User: The target is a metal-sensitive transcriptional repressor from Chloroflexota: MSTGVRPLAPERRDEVLRRLRRIEGQVRGIQRMVAEGRDCRDIVHQIAAIRQALASANSVVLECYAQHCLNDAENCRAETINELIELFKDAC

The starting binder is a nanobody, numbered sequentially: QVQLQESGGGLVQPGGSLRLSCAASGSISSINDMGWYRQPPGKQREWVATIYTGGNIDYADSVKGRFAISRDNAKNTVYLQMNDLKPEDTAVYYCNAFTMGRDSWGQGTQVTVSS

In silico complex, binder last:
């Protein structure tokens, strides 16, 4: 069940933004590689690494949601735990 | 399994220049970006500059216009040319590579800017 807006804490927000900005730079790099006709195997390797970087950034966001549940027993009910499980499934 | 070896640090007067080098070896074909970070005395490590495998470059605002990152693909080496050095640039400088979602770090090289 949704309980409204749950923003990242400032330090976690800054970490997620830093990771996403780095990923943005890597994506800009891939655009250049494609335009320049670089080897497809190299491009695939770059894309694979970006997928892993996104998964890692998503884990920081999921940690925030899980921490909210753990820090507030009133919000740590079975339906909240089920929601976390579904989010982990989608994140993979 | 990327190994990084920095060199080029030292003592320099304000306004001076240094060039740092970082040689990469091992599984280098999967590197997405390489760059430089620095840790000033008593402070946390901070980002300085990144060169992406595609060739584009980003700089931290504090060094833009004074530092230049470049790459020699034949030598698998990234350079940081540091000009107009200031006492605030004093730090241990670390080479970094990003490969398959993970950071690899060099051991660091000391840069000291003092009169």

All structures and binding outcomes here are computational estimates, and none has been measured.

My colleague expects the Asp33Asn/Tyr52Asn mutant to bind more poorly than the starting nanobody. Do the predictions agree?

Expert: Yes, predicted binding is far weaker. The binder's Asp33, in CDR1, forms a salt bridge with the target's Arg22 and a hydrogen bond with Gln26, while Tyr52, in CDR2, rests against the target's Gly25 and Gln26. The mutant has no reliable pose. Removing both a charge and an aromatic ring plausibly loosens the hold on this helix.

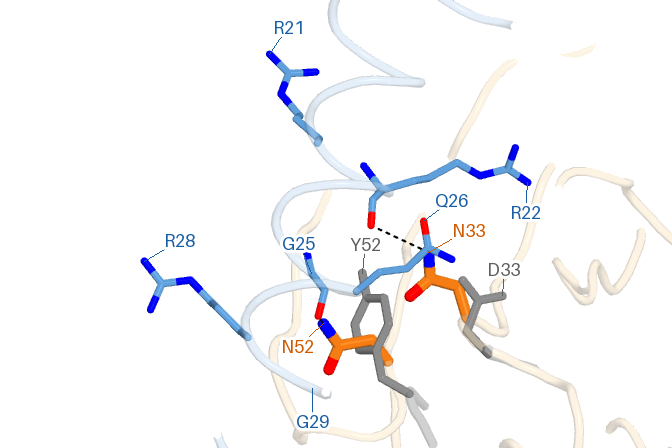
Asp33Asn/Tyr52Asn near the target's Arg22, Gly25 and Gln26, with old side chains gray, new ones orange and target residues blue. Each close-up shows one of several predicted models, with close polar atoms joined by dashes; only those that persist from model to model count as bonds in the text.

User: Where does Thr53Ser/Met100Ala land relative to the current lead, still the starting nanobody?

Expert: On par in predicted binding, so neither swap is kept. In CDR2, Thr53 packs against the target's Gln46, whereas serine hydrogen-bonds to it. In CDR3, Met100 lies against the target's Ala49, whereas alanine only grazes Gln52. Either both changes matter little or they offset each other.

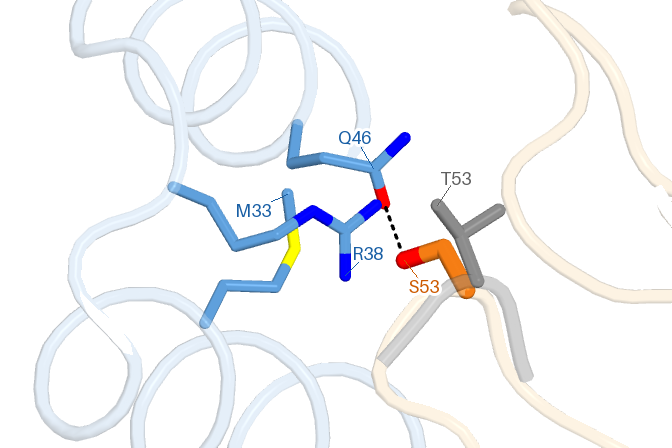
Thr53Ser beside the target's Met33, Arg38 and Gln46.

User: Would Thr53Ser/Asn96Asp be worth keeping for binding?

Expert: No, predicted binding declines. Ser53 again hydrogen-bonds to the target's Gln46, and CDR3 position 96 trades a hydrogen bond with the target's Arg22 for a salt bridge. The binder's Tyr52 and Met100 also gain packing, so the contacts don't explain the decline. Asp96 might crowd the binder's Asp33 and Asp103, which already pair with that arginine.

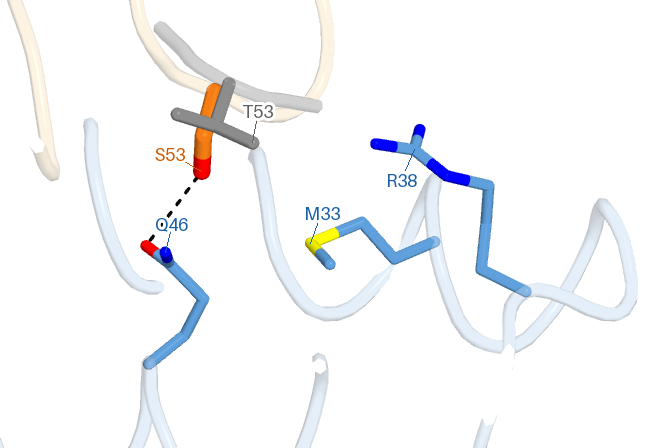
Thr53Ser with the target's Met33, Arg38 and Gln46.

User: Is Asn32Ser/Asn56Pro a gain-of-affinity mutant?

Expert: Yes, predicted affinity improves, and it becomes the current lead. In CDR1, Ser32 keeps asparagine's packing on the target's Gln26 and hydrogen bond to Gln46, though it no longer packs against Gln46. In CDR2, Pro56 gives up a hydrogen bond to the target's Gly25 backbone but adds Gly29 to its packing on Arg28 and Arg32. The binder's Tyr52 now reaches the target's Arg22, while Gly54 loses its backbone hydrogen bond to the target's Arg32. Proline may suit the flat helix surface at Gly29, but the swaps share the credit.

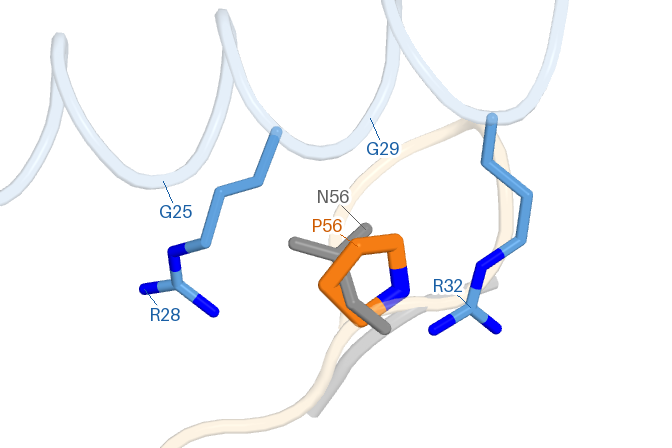
Asn56Pro beside the target's Gly25, Arg28, Gly29 and Arg32.

User: Is my colleague right that Gly54Ser/Phe98Pro should bind more poorly than the current lead?

Expert: Yes, much more poorly in the model, with no dependable pose. The binder's Gly54 skims the target's Gly29, Arg32, Met33 and Arg38, where a side chain may be awkward. Phe98 covers the target's Arg22, Gln26 and Ala53; proline has less reach and could distort CDR3.

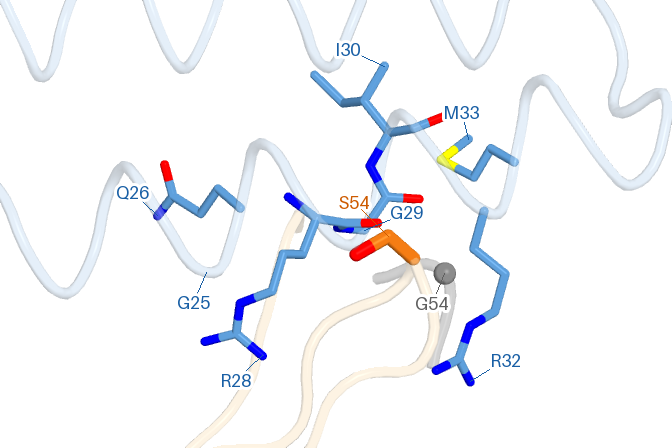
Gly54Ser laid onto the lead's pose, near the target's Gly29, Arg32 and Met33.

User: How does Tyr52Leu/Asp58Glu compare with the current lead?

Expert: Far below it in predicted binding, with no trustworthy placement. The binder's Tyr52 lies across the target's Arg22, Gly25 and Gln26, and Asp58, in CDR2, pairs with the target's Arg28. Leucine lacks the flat ring, and glutamate carries the charge farther out; either could spoil the fit.

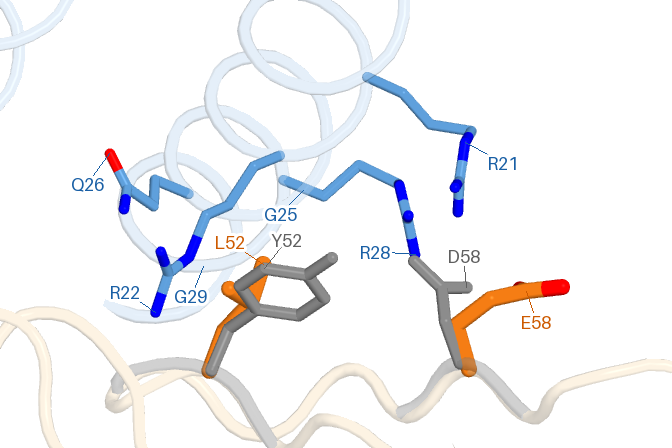
Tyr52Leu/Asp58Glu laid onto the lead's pose, near the target's Arg22, Gly25, Gln26 and Arg28.

User: Would adopting Pro56Asn/Asp58Glu help binding?

Expert: No, binding is predicted to fall. Asn56 regains its hydrogen bond to the target's Gly25 backbone but stops packing on Arg28 and Gly29. The binder's Gly54 recovers its bond to the target's Arg32, and Tyr52 loses the target's Arg22. Glu58 finds no stable partner, suggesting that the salt bridge to the target's Arg28 depends on length as well as charge.

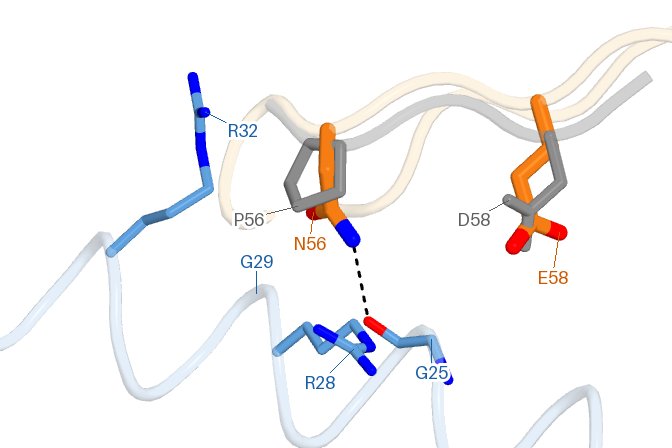
Pro56Asn/Asp58Glu beside the target's Gly25, Arg28, Gly29 and Arg32.

User: Does Asp33Glu/Tyr52Asn gain affinity?

Expert: No, predicted affinity drops sharply, and the pose is uncertain. Glutamate keeps the binder's charge at 33 but may overshoot the target's Arg22 and Gln26. Asparagine again removes the Tyr52 ring from that helix, so the extra length cannot be blamed alone.

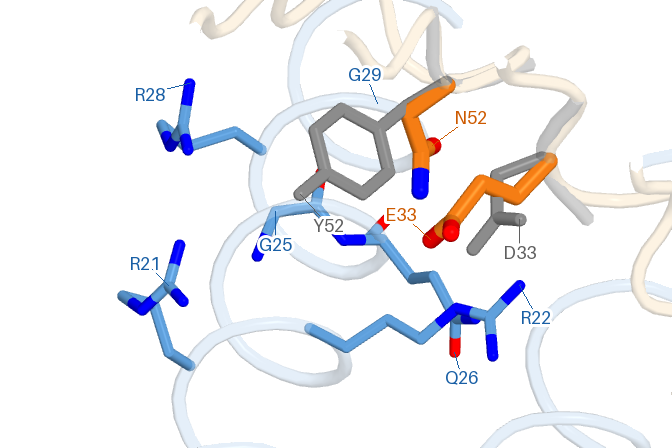
Asp33Glu/Tyr52Asn laid onto the lead's pose, near the target's Arg22, Gly25 and Gln26.

User: My colleague suspects Tyr52Trp/Phe98Gln binds more poorly than the current lead. What is your view?

Expert: The prediction agrees: it is weaker. Trp52 preserves tyrosine's packing and adds a hydrogen bond to the target's Arg22 backbone. Gln98 still packs on Arg22 and now hydrogen-bonds to the target's Gln26, but loses Ala53. The binder's Ser32 gains a hydrogen bond to Gln26 as Asp33 loses its own. That rearrangement may be costly, though the contacts give no clear cause.

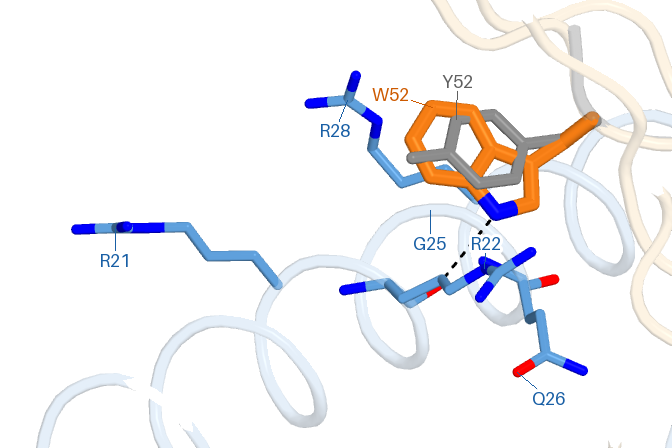
Tyr52Trp beside the target's Arg22, Gly25 and Gln26.

User: Where does Pro56Ala/Gly101Leu stand against the current lead?

Expert: Far below it in predicted binding, with no convincing pose. Alanine offers less surface than the binder's Pro56 to the target's Arg28, Gly29 and Arg32. Gly101, in CDR3, only brushes the target's Gln52, and leucine might crowd that spot or restrict the loop.

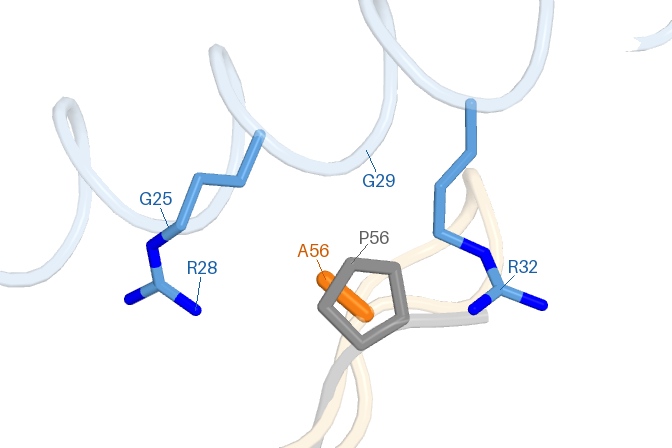
Pro56Ala beside the target's Arg28, Gly29 and Arg32.

User: If Thr53Asn/Phe98Glu were adopted, would it be worth keeping?

Expert: Yes, predicted binding improves, making this the current lead, with Ser32 and Pro56 retained. Asn53 gives up threonine's packing on the target's Met33, stays against Gln46 and hydrogen-bonds to Arg38 in a target loop. Glu98 loses phenylalanine's packing on the target's Gln26 and Ala53, but still lies along Arg22, adding a salt bridge to it and a hydrogen bond to Gln26. Both swaps seem to supply partners for polar groups, and their effects cannot be separated.

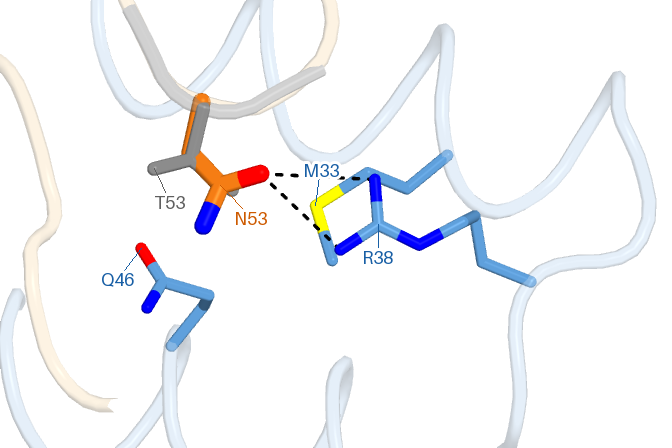
Thr53Asn beside the target's Met33, Arg38 and Gln46.

User: Is Asn53Ser/Asp103Tyr a gain in affinity?

Expert: No, it is a large predicted loss. The shorter Ser53 drops the hydrogen bond to the target's Arg38 and scarcely reaches Gln46. In CDR3, Tyr103 packs against the target's Arg19 and Arg22 but forfeits aspartate's salt bridge to Arg22. The packing apparently cannot replace those polar links.

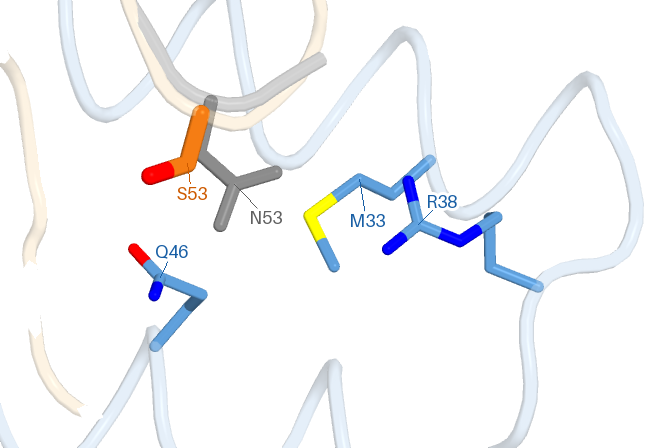
Asn53Ser beside the target's Met33, Arg38 and Gln46.

User: Should Ser32Arg/Gly101Leu bind more poorly than the current lead, as my colleague thinks?

Expert: Yes, far more poorly by prediction, and no reliable pose emerges. The binder's Ser32 fits against the target's Gln26 and hydrogen-bonds to Gln46. Arginine brings bulk and positive charge toward an arginine-rich surface. Leucine again replaces Gly101, which skims the target's Ala49, Gln52 and Ala53, so either swap could be responsible.

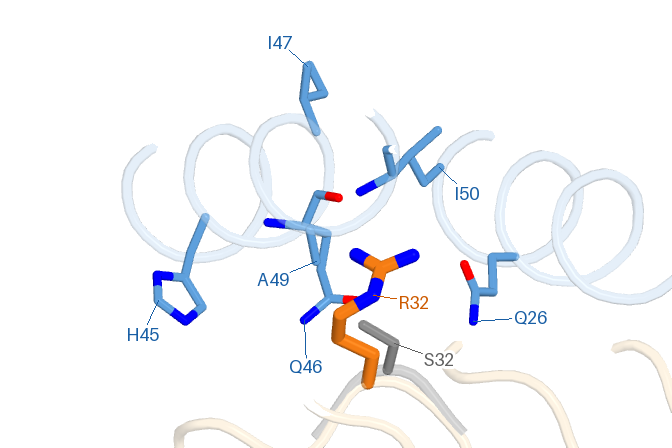
Ser32Arg laid onto the lead's pose, near the target's Gln26, His45 and Gln46.

User: Where does Ser30Phe/Asp33Thr land relative to the current lead?

Expert: Far below it in predicted binding. In CDR1, Phe30 packs on the target's His45 just as serine does. Thr33 rests against the target's Gln26 but loses aspartate's hydrogen bond to it and its hold on Arg22, although the binder's Ser32 picks up a bond to Gln26. The missing salt bridge is the likeliest cause.

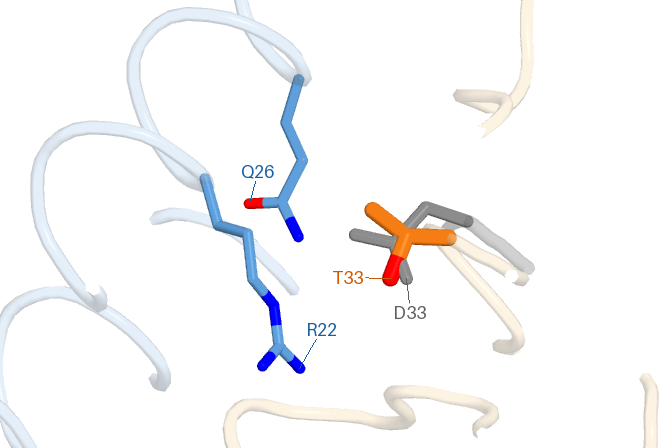
Asp33Thr beside the target's Arg22 and Gln26.

User: Would Tyr52Asp/Pro56Gln be worth adopting?

Expert: No, predicted binding falls steeply, without a credible pose. The binder's Tyr52 and Pro56 together cover the target's helix from Arg22 to Arg32. Its Gly25 and Gly29 have no side chains, which probably favors rings lying close against them over these polar replacements.

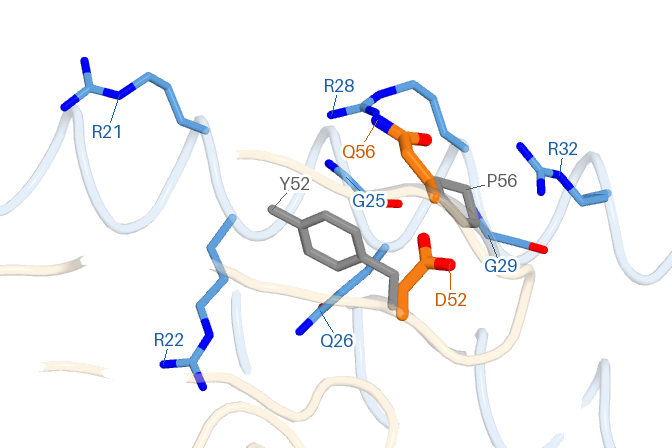
Tyr52Asp/Pro56Gln laid onto the lead's pose, near the target's Arg22, Gly25, Gly29 and Arg32.

User: Does Asp33Trp/Pro56Ala raise affinity?

Expert: No, modelled affinity is greatly reduced. Trp33 packs on the target's Arg22 and Gln26 without aspartate's salt bridge or hydrogen bond, and Ala56 keeps only the target's Arg28. The binder's Ile31 and Asn96 lose their hydrogen bonds, and Ser32 its packing. New bonds from the binder's Tyr37 and Gly55 backbone to the target's Arg22 and Arg32, respectively, apparently don't compensate.

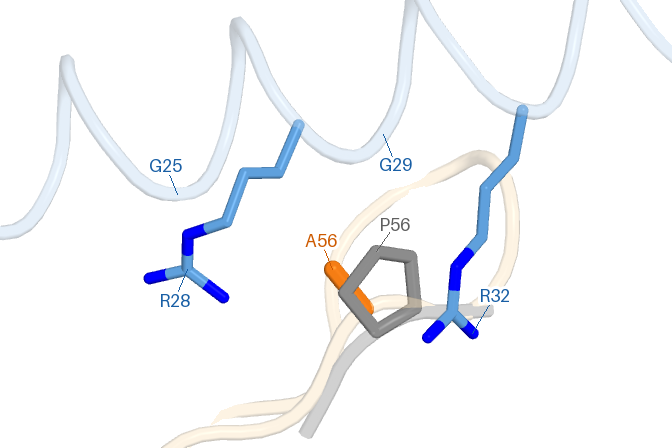
Pro56Ala with the target's Arg28, Gly29 and Arg32.

User: My colleague thinks Gly55Gln/Glu98Asp binds more poorly than the current lead. Is that so?

Expert: Yes, it is predicted to be much weaker. In CDR2, Gln55 only grazes the target's Arg32, as glycine does. Asp98 keeps glutamate's packing on the target's Arg22 and hydrogen bond to Gln26, but loses the salt bridge, probably through shorter reach. The binder's Asn53 and Met100 also lose the target's Arg38 and Ala48, respectively.

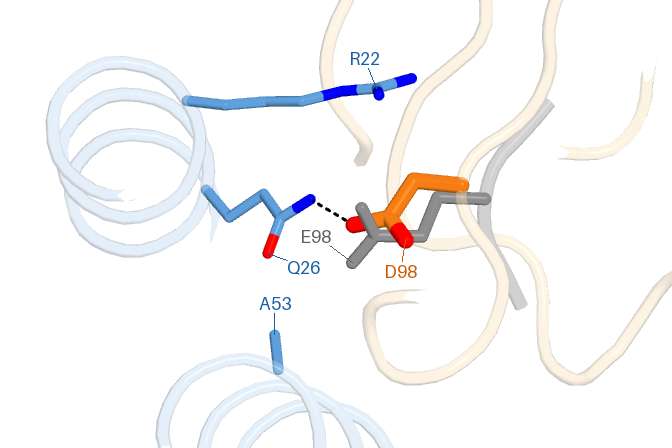
Glu98Asp beside the target's Arg22, Gln26 and Ala53.

User: How does Asn53Trp/Gly54Ala fare against the current lead?

Expert: Its predicted binding is far lower. Trp53 packs on the target's Met33 but abandons Arg38 and Gln46. Ala54 comes closer than glycine, packing on the target's Gly29 and Arg32 and bonding to Arg32 through its own backbone. Losing asparagine's polar link may outweigh those gains.

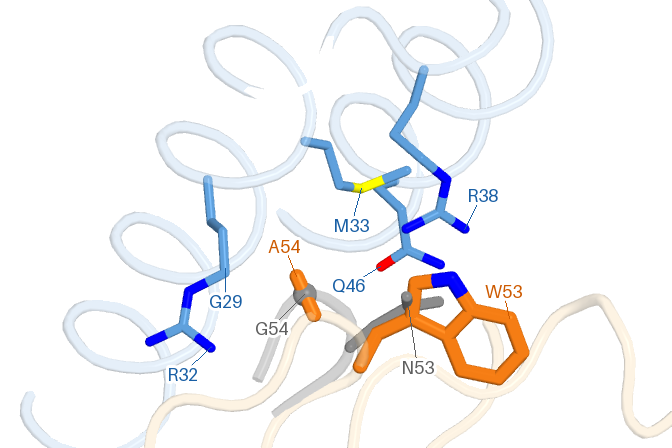
Asn53Trp/Gly54Ala beside the target's Gly29, Arg32, Met33, Arg38 and Gln46.

User: Which design is best overall, and what does this target want?

Expert: The best carries Asn32Ser/Thr53Asn/Asn56Pro/Phe98Glu: QVQLQESGGGLVQPGGSLRLSCAASGSISSISDMGWYRQPPGKQREWVATIYNGGPIDYADSVKGRFAISRDNAKNTVYLQMNDLKPEDTAVYYCNAETMGRDSWGQGTQVTVSS

It is predicted to bind far better than the starting nanobody, with moderate confidence in the modelled interface.

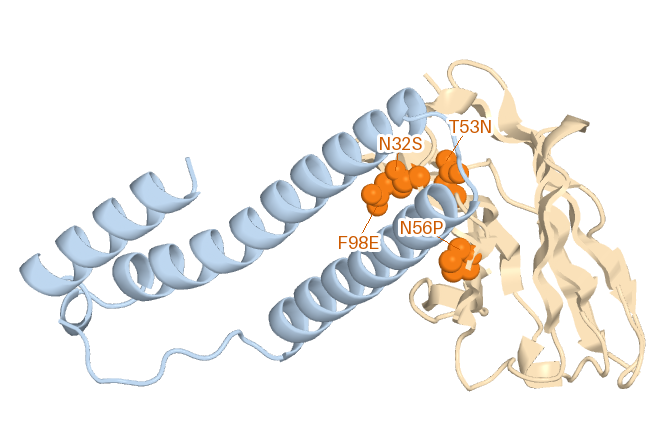
The whole final complex, target pale blue and binder pale orange, with side chains that differ from the start as orange spheres.

The predictions favor acids of the right length facing the target's arginines: the binder's Asp33, Glu98 and Asp103 around Arg22, supported by neutral Asn96, and Asp58 at Arg28. They favor rings, the binder's Tyr52 and Pro56, over the target's Gly25 and Gly29. Compact polar side chains suit binder positions 32 and 53, with Ser32 linking the target's Gln26 and Gln46, and Asn53 reaching Arg38. The binder's Ile31 backbone also holds the target's Gln46, while Met100 looks more dispensable.

Because the swaps come in pairs, individual roles remain inferences. On that basis, the predictions argue against removing or resizing the binder's interface acids, adding another at 96, losing the rings at 52 and 56, putting bulk at 32 or 53, or replacing the glycines at 54, 55 and 101.